# Fitting a nanobody to the helical face of an ANTAR domain-containing protein

How can one binder cover an oily patch and also satisfy the charged side chains beside it? This site on an ANTAR domain-containing protein poses that problem: leucine, methionine and valine share a helical surface with lysine, arginine and glutamate. Burying the first group is generally favorable, while burying the second is costly unless new partners replace the lost water.

The target sequence: MELDQSGAAGAEVSVEERAEEQKLIRRLQLMMNMVMQVIAQDASLTVDDASQMIADSRKAALAMFPGKELAYDLIWKPRFQRLMRERFRIM

The starting nanobody: EVQLVESGGGLVQPGGSLRLSCAASGFTFPGDHMYWVRQAPGKGLEWVSEIDGYNGAAKYPDSVKGRFTISRDNAKNTLYLQMNSLRPEDTAVYYCAKLSSGYYFLGPYYRGQGTLVTVSS

Here is the predicted structure of the unmutated complex.
């Protein structure tokens, strides 16, 4: 029964692949937080400018993580929506 | 108390070179993962480079690969970006940045005030 537990579980992802994925996640966190800071603090941005930055950020994120639209929309979309409401007093 | 201060920006002709520096203080610089990010006028932010703090492995997007080199000098707590074969589309404010060393998710990030690079005839 205990023939090879690591073999059955480890067939999909190596330690190196998991480490590389973590680096991509950290890069994404950095970039999204910087975009949010720019939108929060740059008084010269219009609603259209900020909306374009958000759209470009989503495109870049999904290029890094293809097929993860649902995860992005669950994690980052609500944060951007809240930020836009607070910054521009719309919605 | 984390401080990141970029310098080395300026006006340069297309095809020219610049080296940006980022002086770091207030954290354990060796071992910390560092980034360069830029913002062109009227545009969003673009990841430009990153370097692993332990093994020095560097990564670049295709837009700058082969022209830009990130490096670090741990004795001087300084991050560098060597930019060669500069193009007008490289015009931007360049920031060095890092995530908080606090674990994991929701820690703050840090960046400097930026240094402007203008590539123009």

Residues are numbered sequentially along each chain, without an antibody numbering scheme. Every structure here is predicted and every outcome rests on a computed score for the interface, with no experiment to confirm either. Each candidate is made from the working design, the best so far, and compared with it.

## 1. L106G

What happens when L106G removes a side chain from the binder's CDR3 loop? Computed binding goes up, and this candidate becomes the working design. Leu106 only grazes target Arg79, and Gly106 brushes target Asn33 and Arg79. Such faint contacts explain little, though the loop may settle more easily without leucine.

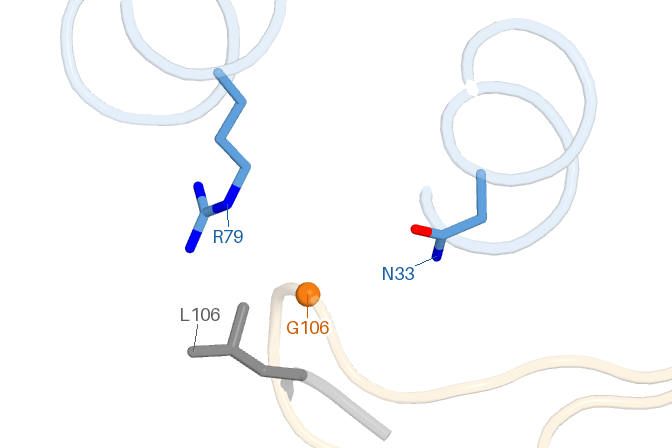
L106G near target Asn33 and Arg79, with the old binder laid onto the new pose, the old side chain gray, the new residue orange and target residues blue. Only one of the repeated predictions is pictured each time, with dashes for its possible hydrogen bonds; the description keeps to bonds found in a majority of the models.

## 2. K98Y

How does CDR3 respond when K98Y trades a charge for a ring? The candidate is far inferior by the score. Both side chains make only glancing contact with target Leu30, so the contacts do not account for the loss.

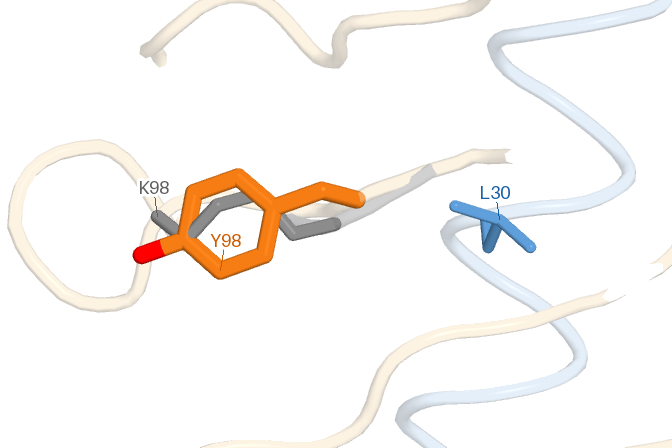
K98Y beside target Leu30.

## 3. L99F

Does L99F, a larger hydrophobic residue in CDR3, suit the site? Computed binding goes down sharply. Binder Leu99 rests against target Arg26, Gln29 and Leu30, whereas the candidate cannot be placed reliably. A rigid ring may be too large for that space.

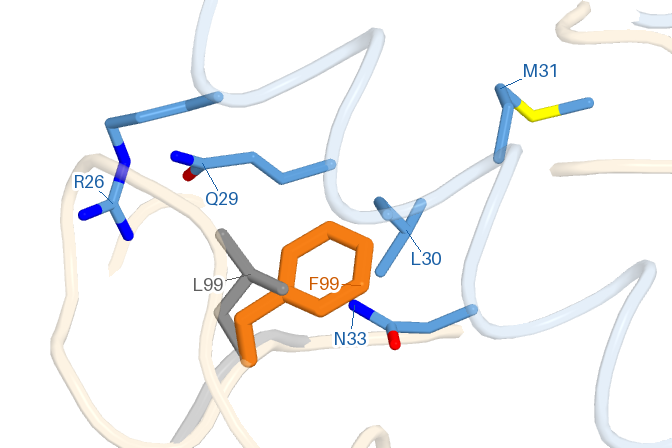
L99F laid onto the earlier design's pose, with target Arg26, Gln29, Leu30, Met31 and Asn33.

## 4. H33Y/G106L

What comes of H33Y/G106L, which enlarges a CDR1 ring and returns leucine to CDR3? By the score, the pair is far inferior. Binder His33 lies against target Lys23, and Tyr33 reaches Arg26 as well, but Leu106 finds no lasting partner. Meanwhile binder Leu99 loses target Arg26, and binder Phe105 loses target Ile75. Undoing the first substitution probably contributes, leaving the tyrosine's share unknown.

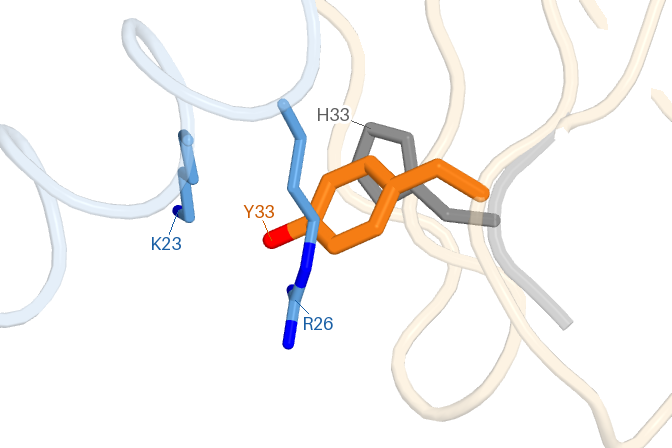
H33Y with target Lys23 and Arg26.

## 5. F105W

Is a broader aromatic surface useful in CDR3, as with F105W? Computed binding goes down. Binder Phe105 sits against target Ile75 and Trp76, while Trp105 keeps only the contact with Trp76. The bulkier ring seems harder to accommodate.

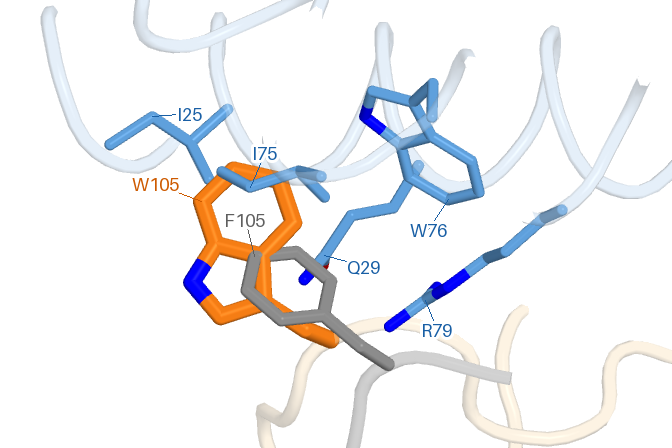
F105W among target Ile25, Gln29, Ile75, Trp76 and Arg79.

## 6. H33E/Y103T

What if H33E/Y103T puts an acid in CDR1 and a smaller residue in CDR3? This candidate is superior by the score, and both substitutions join the working design. Where binder His33 leans on target Lys23, Glu33 forms a salt bridge with target Arg26. Binder Tyr103 skims target Gln29 and Asn33, and Thr103 only Gln29. The new charge pair is a plausible reason, but neither substitution is tested alone.

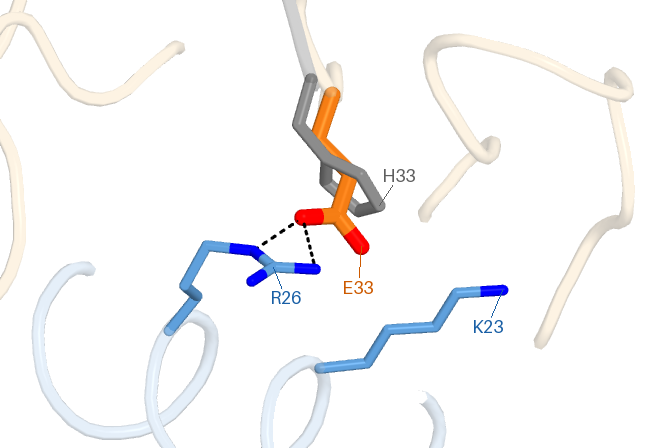
H33E with target Lys23 and Arg26.

## 7. Y109D

How much does it matter when Y109D replaces a CDR3 ring with a short acid? Computed binding is about level, so Tyr109 stays. That tyrosine covers target Leu30, Asn33, Met34 and Gln37 and hydrogen-bonds to Gln37. Asp109 touches and hydrogen-bonds to Asn33 alone. Binder Gly107 loses its backbone hydrogen bond to target Asn33, while binder Arg111 gains a bond to target Gln41. The new polar contacts may offset what is lost.

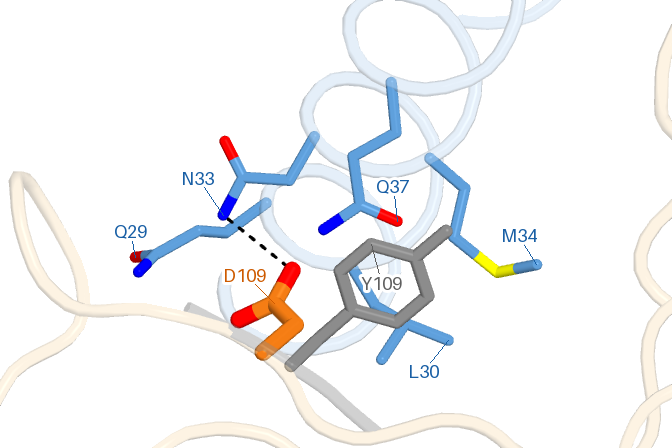
Y109D with target Gln29, Leu30, Asn33, Met34 and Gln37.

## 8. Y104R/Y109K

And what does positive charge in CDR3 do, through Y104R/Y109K? The score hardly moves, and the working design stands. Binder Tyr104 grazes target Gln29, whereas Arg104 holds no consistent contact. Lys109 keeps only target Asn33 of the tyrosine's partners, and binder Gly107 again loses its bond to that residue. Neither ring appears essential.

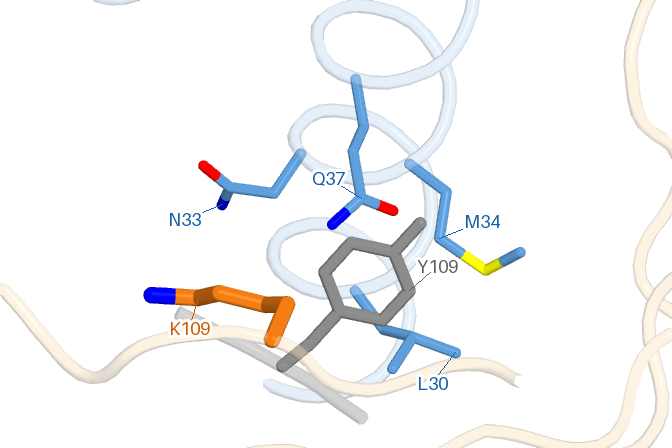
Y109K with target Leu30, Asn33, Met34 and Gln37.

## 9. K59Y/G102S

Where does K59Y/G102S lead, with a ring in CDR2 and a serine in CDR3? It leads to a candidate inferior by the score. Binder Lys59 forms a salt bridge with target Glu20, but Tyr59 lies against target Lys23 instead. That lysine now touches binder Glu50 and loses its salt bridge with binder Asp52. Binder position 102 has no stable contact either way. The broken charge pairs are the likely cost, although an effect of serine on the loop cannot be excluded.

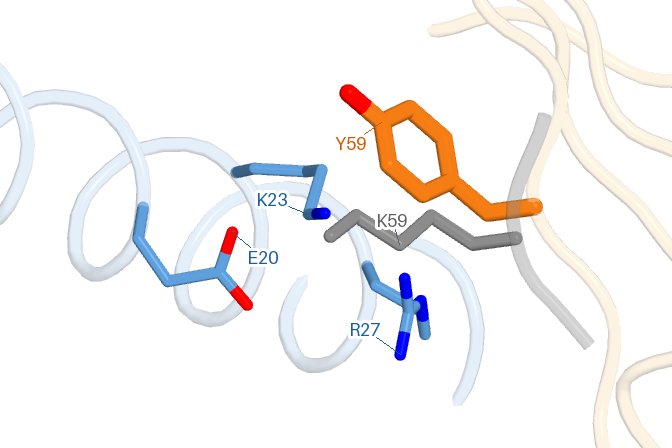
K59Y with target Glu20, Lys23 and Arg27.

## 10. Y35D

Would another acid in CDR1, Y35D, suit this basic stretch? Computed binding goes down steeply. Binder Tyr35 presses against target Arg27 and Leu30. Asp35 keeps Leu30 and forms a salt bridge with target Arg26. Binder Glu33 adds a bridge to target Lys23, along with packing and a backbone hydrogen bond to Arg26, while binder Leu99 loses Arg26. Extra charge pairs apparently cannot replace the tyrosine's fit.

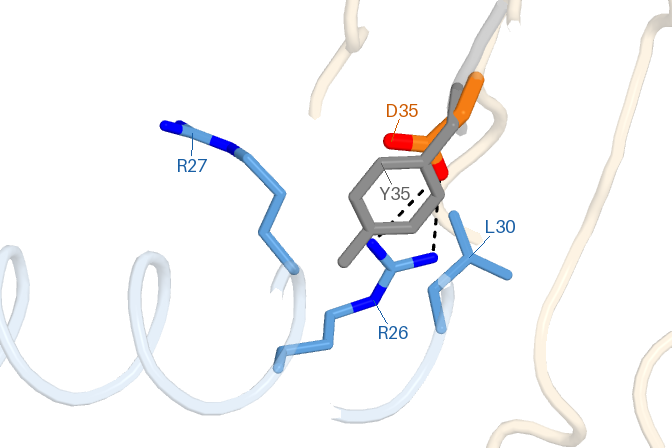
Y35D with target Arg26, Arg27 and Leu30.

## 11. Y35F

What if only the hydroxyl goes, as in Y35F? The result is inferior by the score. Phe35 meets target Arg27 and Leu30 just as Tyr35 does. The hydroxyl therefore seems to contribute, although the contacts do not show how.

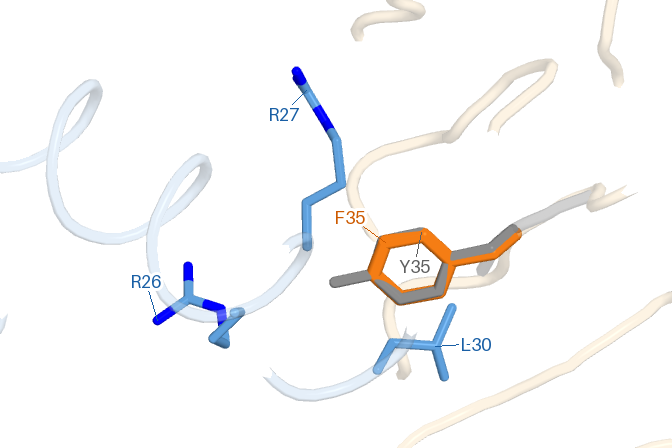
Y35F with target Arg26, Arg27 and Leu30.

## 12. G106P

Does stiffening CDR3 with G106P make a difference? Computed binding stays about the same, and glycine is retained. In the working design, Gly106 lightly touches target Asn33 and Trp76. Pro106 settles against target Trp76 and Arg79, but the closer contact brings no evident benefit.

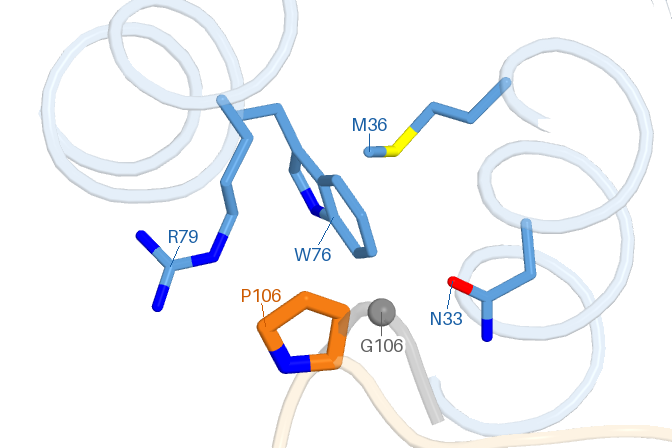
G106P with target Asn33, Met36, Trp76 and Arg79.

## 13. G106A

How about a single methyl group there, with G106A? The score is essentially unchanged, so Gly106 stays. Its faint contacts with target Asn33 and Trp76 give way to an equally faint one with target Gln29. Since glycine, alanine and proline perform alike, compactness may matter more here than flexibility.

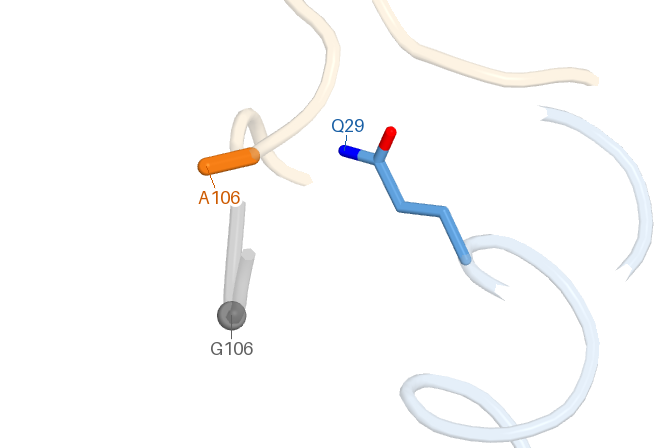
G106A near target Gln29, with the old binder laid onto the new pose.

## 14. E50W/T103K

What follows from E50W/T103K, a large ring in CDR2 and a positive charge in CDR3? Computed binding goes far down. In the working design, Glu50 forms a salt bridge with target Arg27, and Thr103 brushes target Gln29. The candidate has no trustworthy pose from which to read new contacts. Replacing a charge partner with bulk is the likelier cause, but the substitutions are not separated.

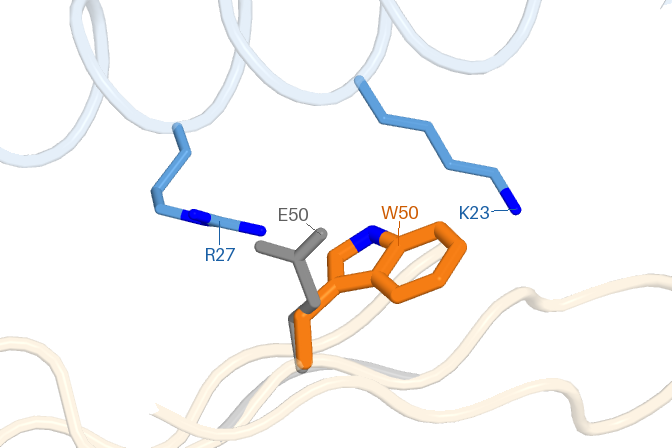
E50W laid onto the earlier design's pose, with target Lys23 and Arg27.

## 15. A97F/Y109L

Can A97F/Y109L shift bulk from one end of CDR3 to the other? The candidate proves far inferior by the score. Binder Ala97 and Tyr109 both contact target Leu30 beforehand, and afterward the binder's placement is uncertain. Because position 109 accepts other residues, crowding by Phe97 is a reasonable suspicion, though unproven.

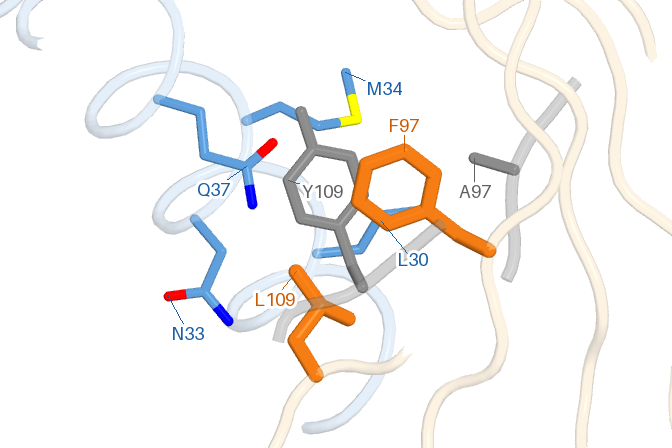
A97F/Y109L with target Leu30, Asn33, Met34 and Gln37.

## 16. F105G

What happens when F105G removes a CDR3 ring altogether? Computed binding goes up, and Gly105 enters the working design. By this stage Phe105 lies against target Gln29, Ile75, Trp76 and Arg79, whereas glycine makes no persistent contact. Lost contacts cannot explain a gain. With tryptophan inferior and glycine superior, bulk here may strain the loop or hinder seating elsewhere.

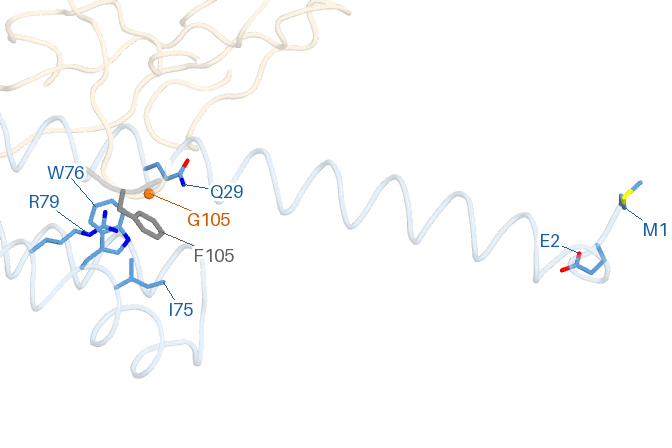
F105G with target residues including Gln29, Ile75, Trp76 and Arg79.

## 17. D52L

How does CDR2 take D52L, a similar shape without the charge? By the score, it is far inferior. Binder Asp52 forms a salt bridge with target Lys23, while Leu52 merely rests against it. This suggests that the lysine needs an opposite charge more than a hydrophobic cover.

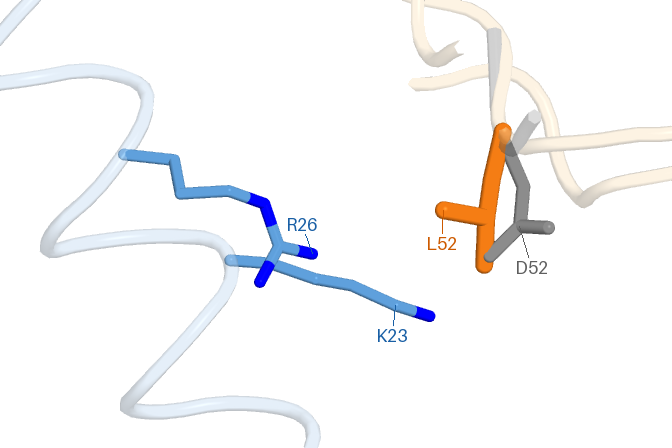
D52L with target Lys23 and Arg26.

## 18. Y109V

What does a short, branched side chain do in CDR3, with Y109V? Computed binding holds roughly steady, and tyrosine remains. Val109 keeps target Leu30, Asn33 and Met34 and makes a backbone hydrogen bond to Gln37. Binder Arg111 gains contact with target Met34 and a hydrogen bond to Gln41, while binder Ala97 loses target Leu30. The neighbors again seem able to compensate.

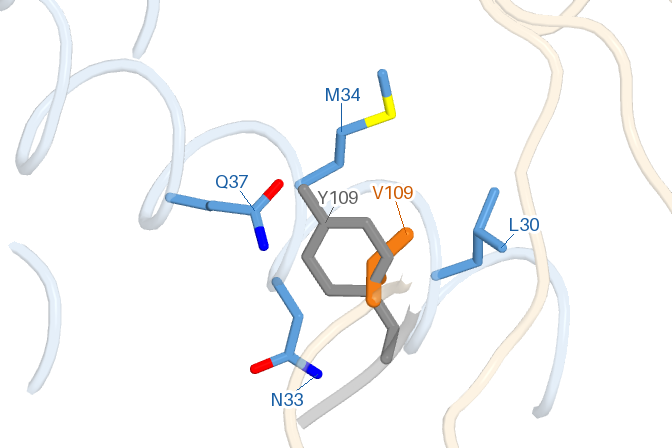
Y109V with target Leu30, Asn33, Met34 and Gln37.

## 19. Y35Q

Can a neutral polar side chain serve in CDR1, as with Y35Q? Computed binding goes down by a wide margin. Binder Tyr35 lies across target Arg27 and Leu30, but the glutamine candidate yields no dependable pose. Alongside the aspartate and phenylalanine results, this suggests that the ring matters greatly and the hydroxyl adds to it.

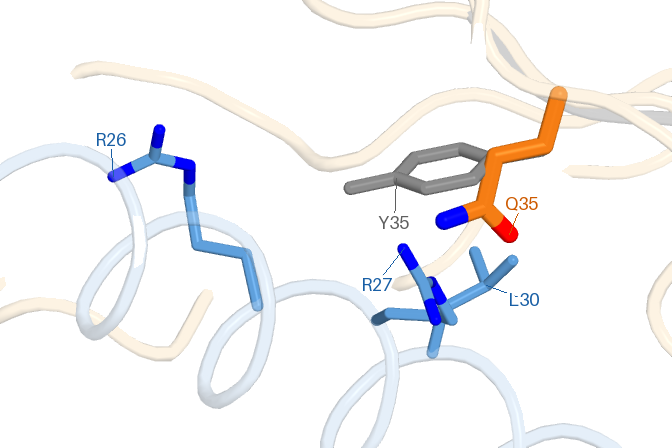
Y35Q laid onto the earlier design's pose, with target Arg26, Arg27 and Leu30.

## What this target wants from a binder

The best design of the series carries H33E/Y103T/F105G/L106G. It is far superior to the start by the score, and its interface is predicted with confidence.

Its sequence: EVQLVESGGGLVQPGGSLRLSCAASGFTFPGDEMYWVRQAPGKGLEWVSEIDGYNGAAKYPDSVKGRFTISRDNAKNTLYLQMNSLRPEDTAVYYCAKLSSGTYGGGPYYRGQGTLVTVSS

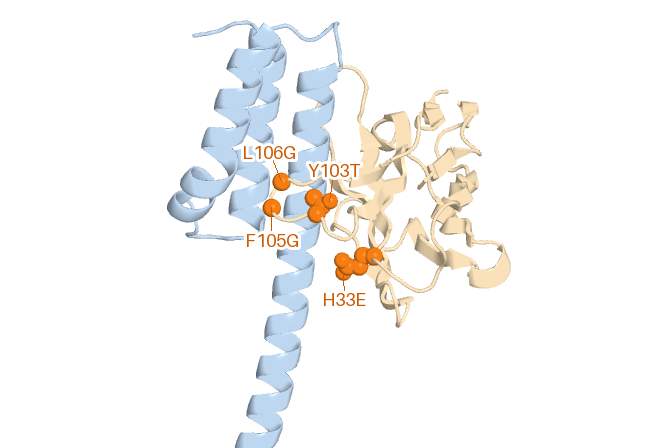
The whole final complex, with the target pale blue, the binder pale orange and the side chains that differ from the start as orange spheres.

At the charged end of the site, the predictions favor matched partners: binder Glu33 for target Arg26, Glu50 for Arg27, Asp52 for Lys23, and Lys59 for Glu20. The evidence is cleanest for Asp52, because the other positions change only in paired substitutions.

Where the charged surface meets the oily one, they favor tyrosine at binder position 35, leucine at 99 and probably a small residue at 97, all around target Leu30. The binder's framework residues Val37, Leu45, Trp47 and Tyr95 cover the patch formed by target Met31, Met34 and Val35, though no candidate tests them.

Elsewhere in CDR3, the predictions favor keeping Lys98, with glycine at 105 and a compact residue at 106. Position 109 tolerates acidic, basic and hydrophobic side chains despite its broad contact. The changes to avoid, by these predictions, are extra bulk at 99, 105 and probably 97, leucine at 106, hydrophobic replacements for the charge partners, and giving up the ring at 35, even for a new salt bridge.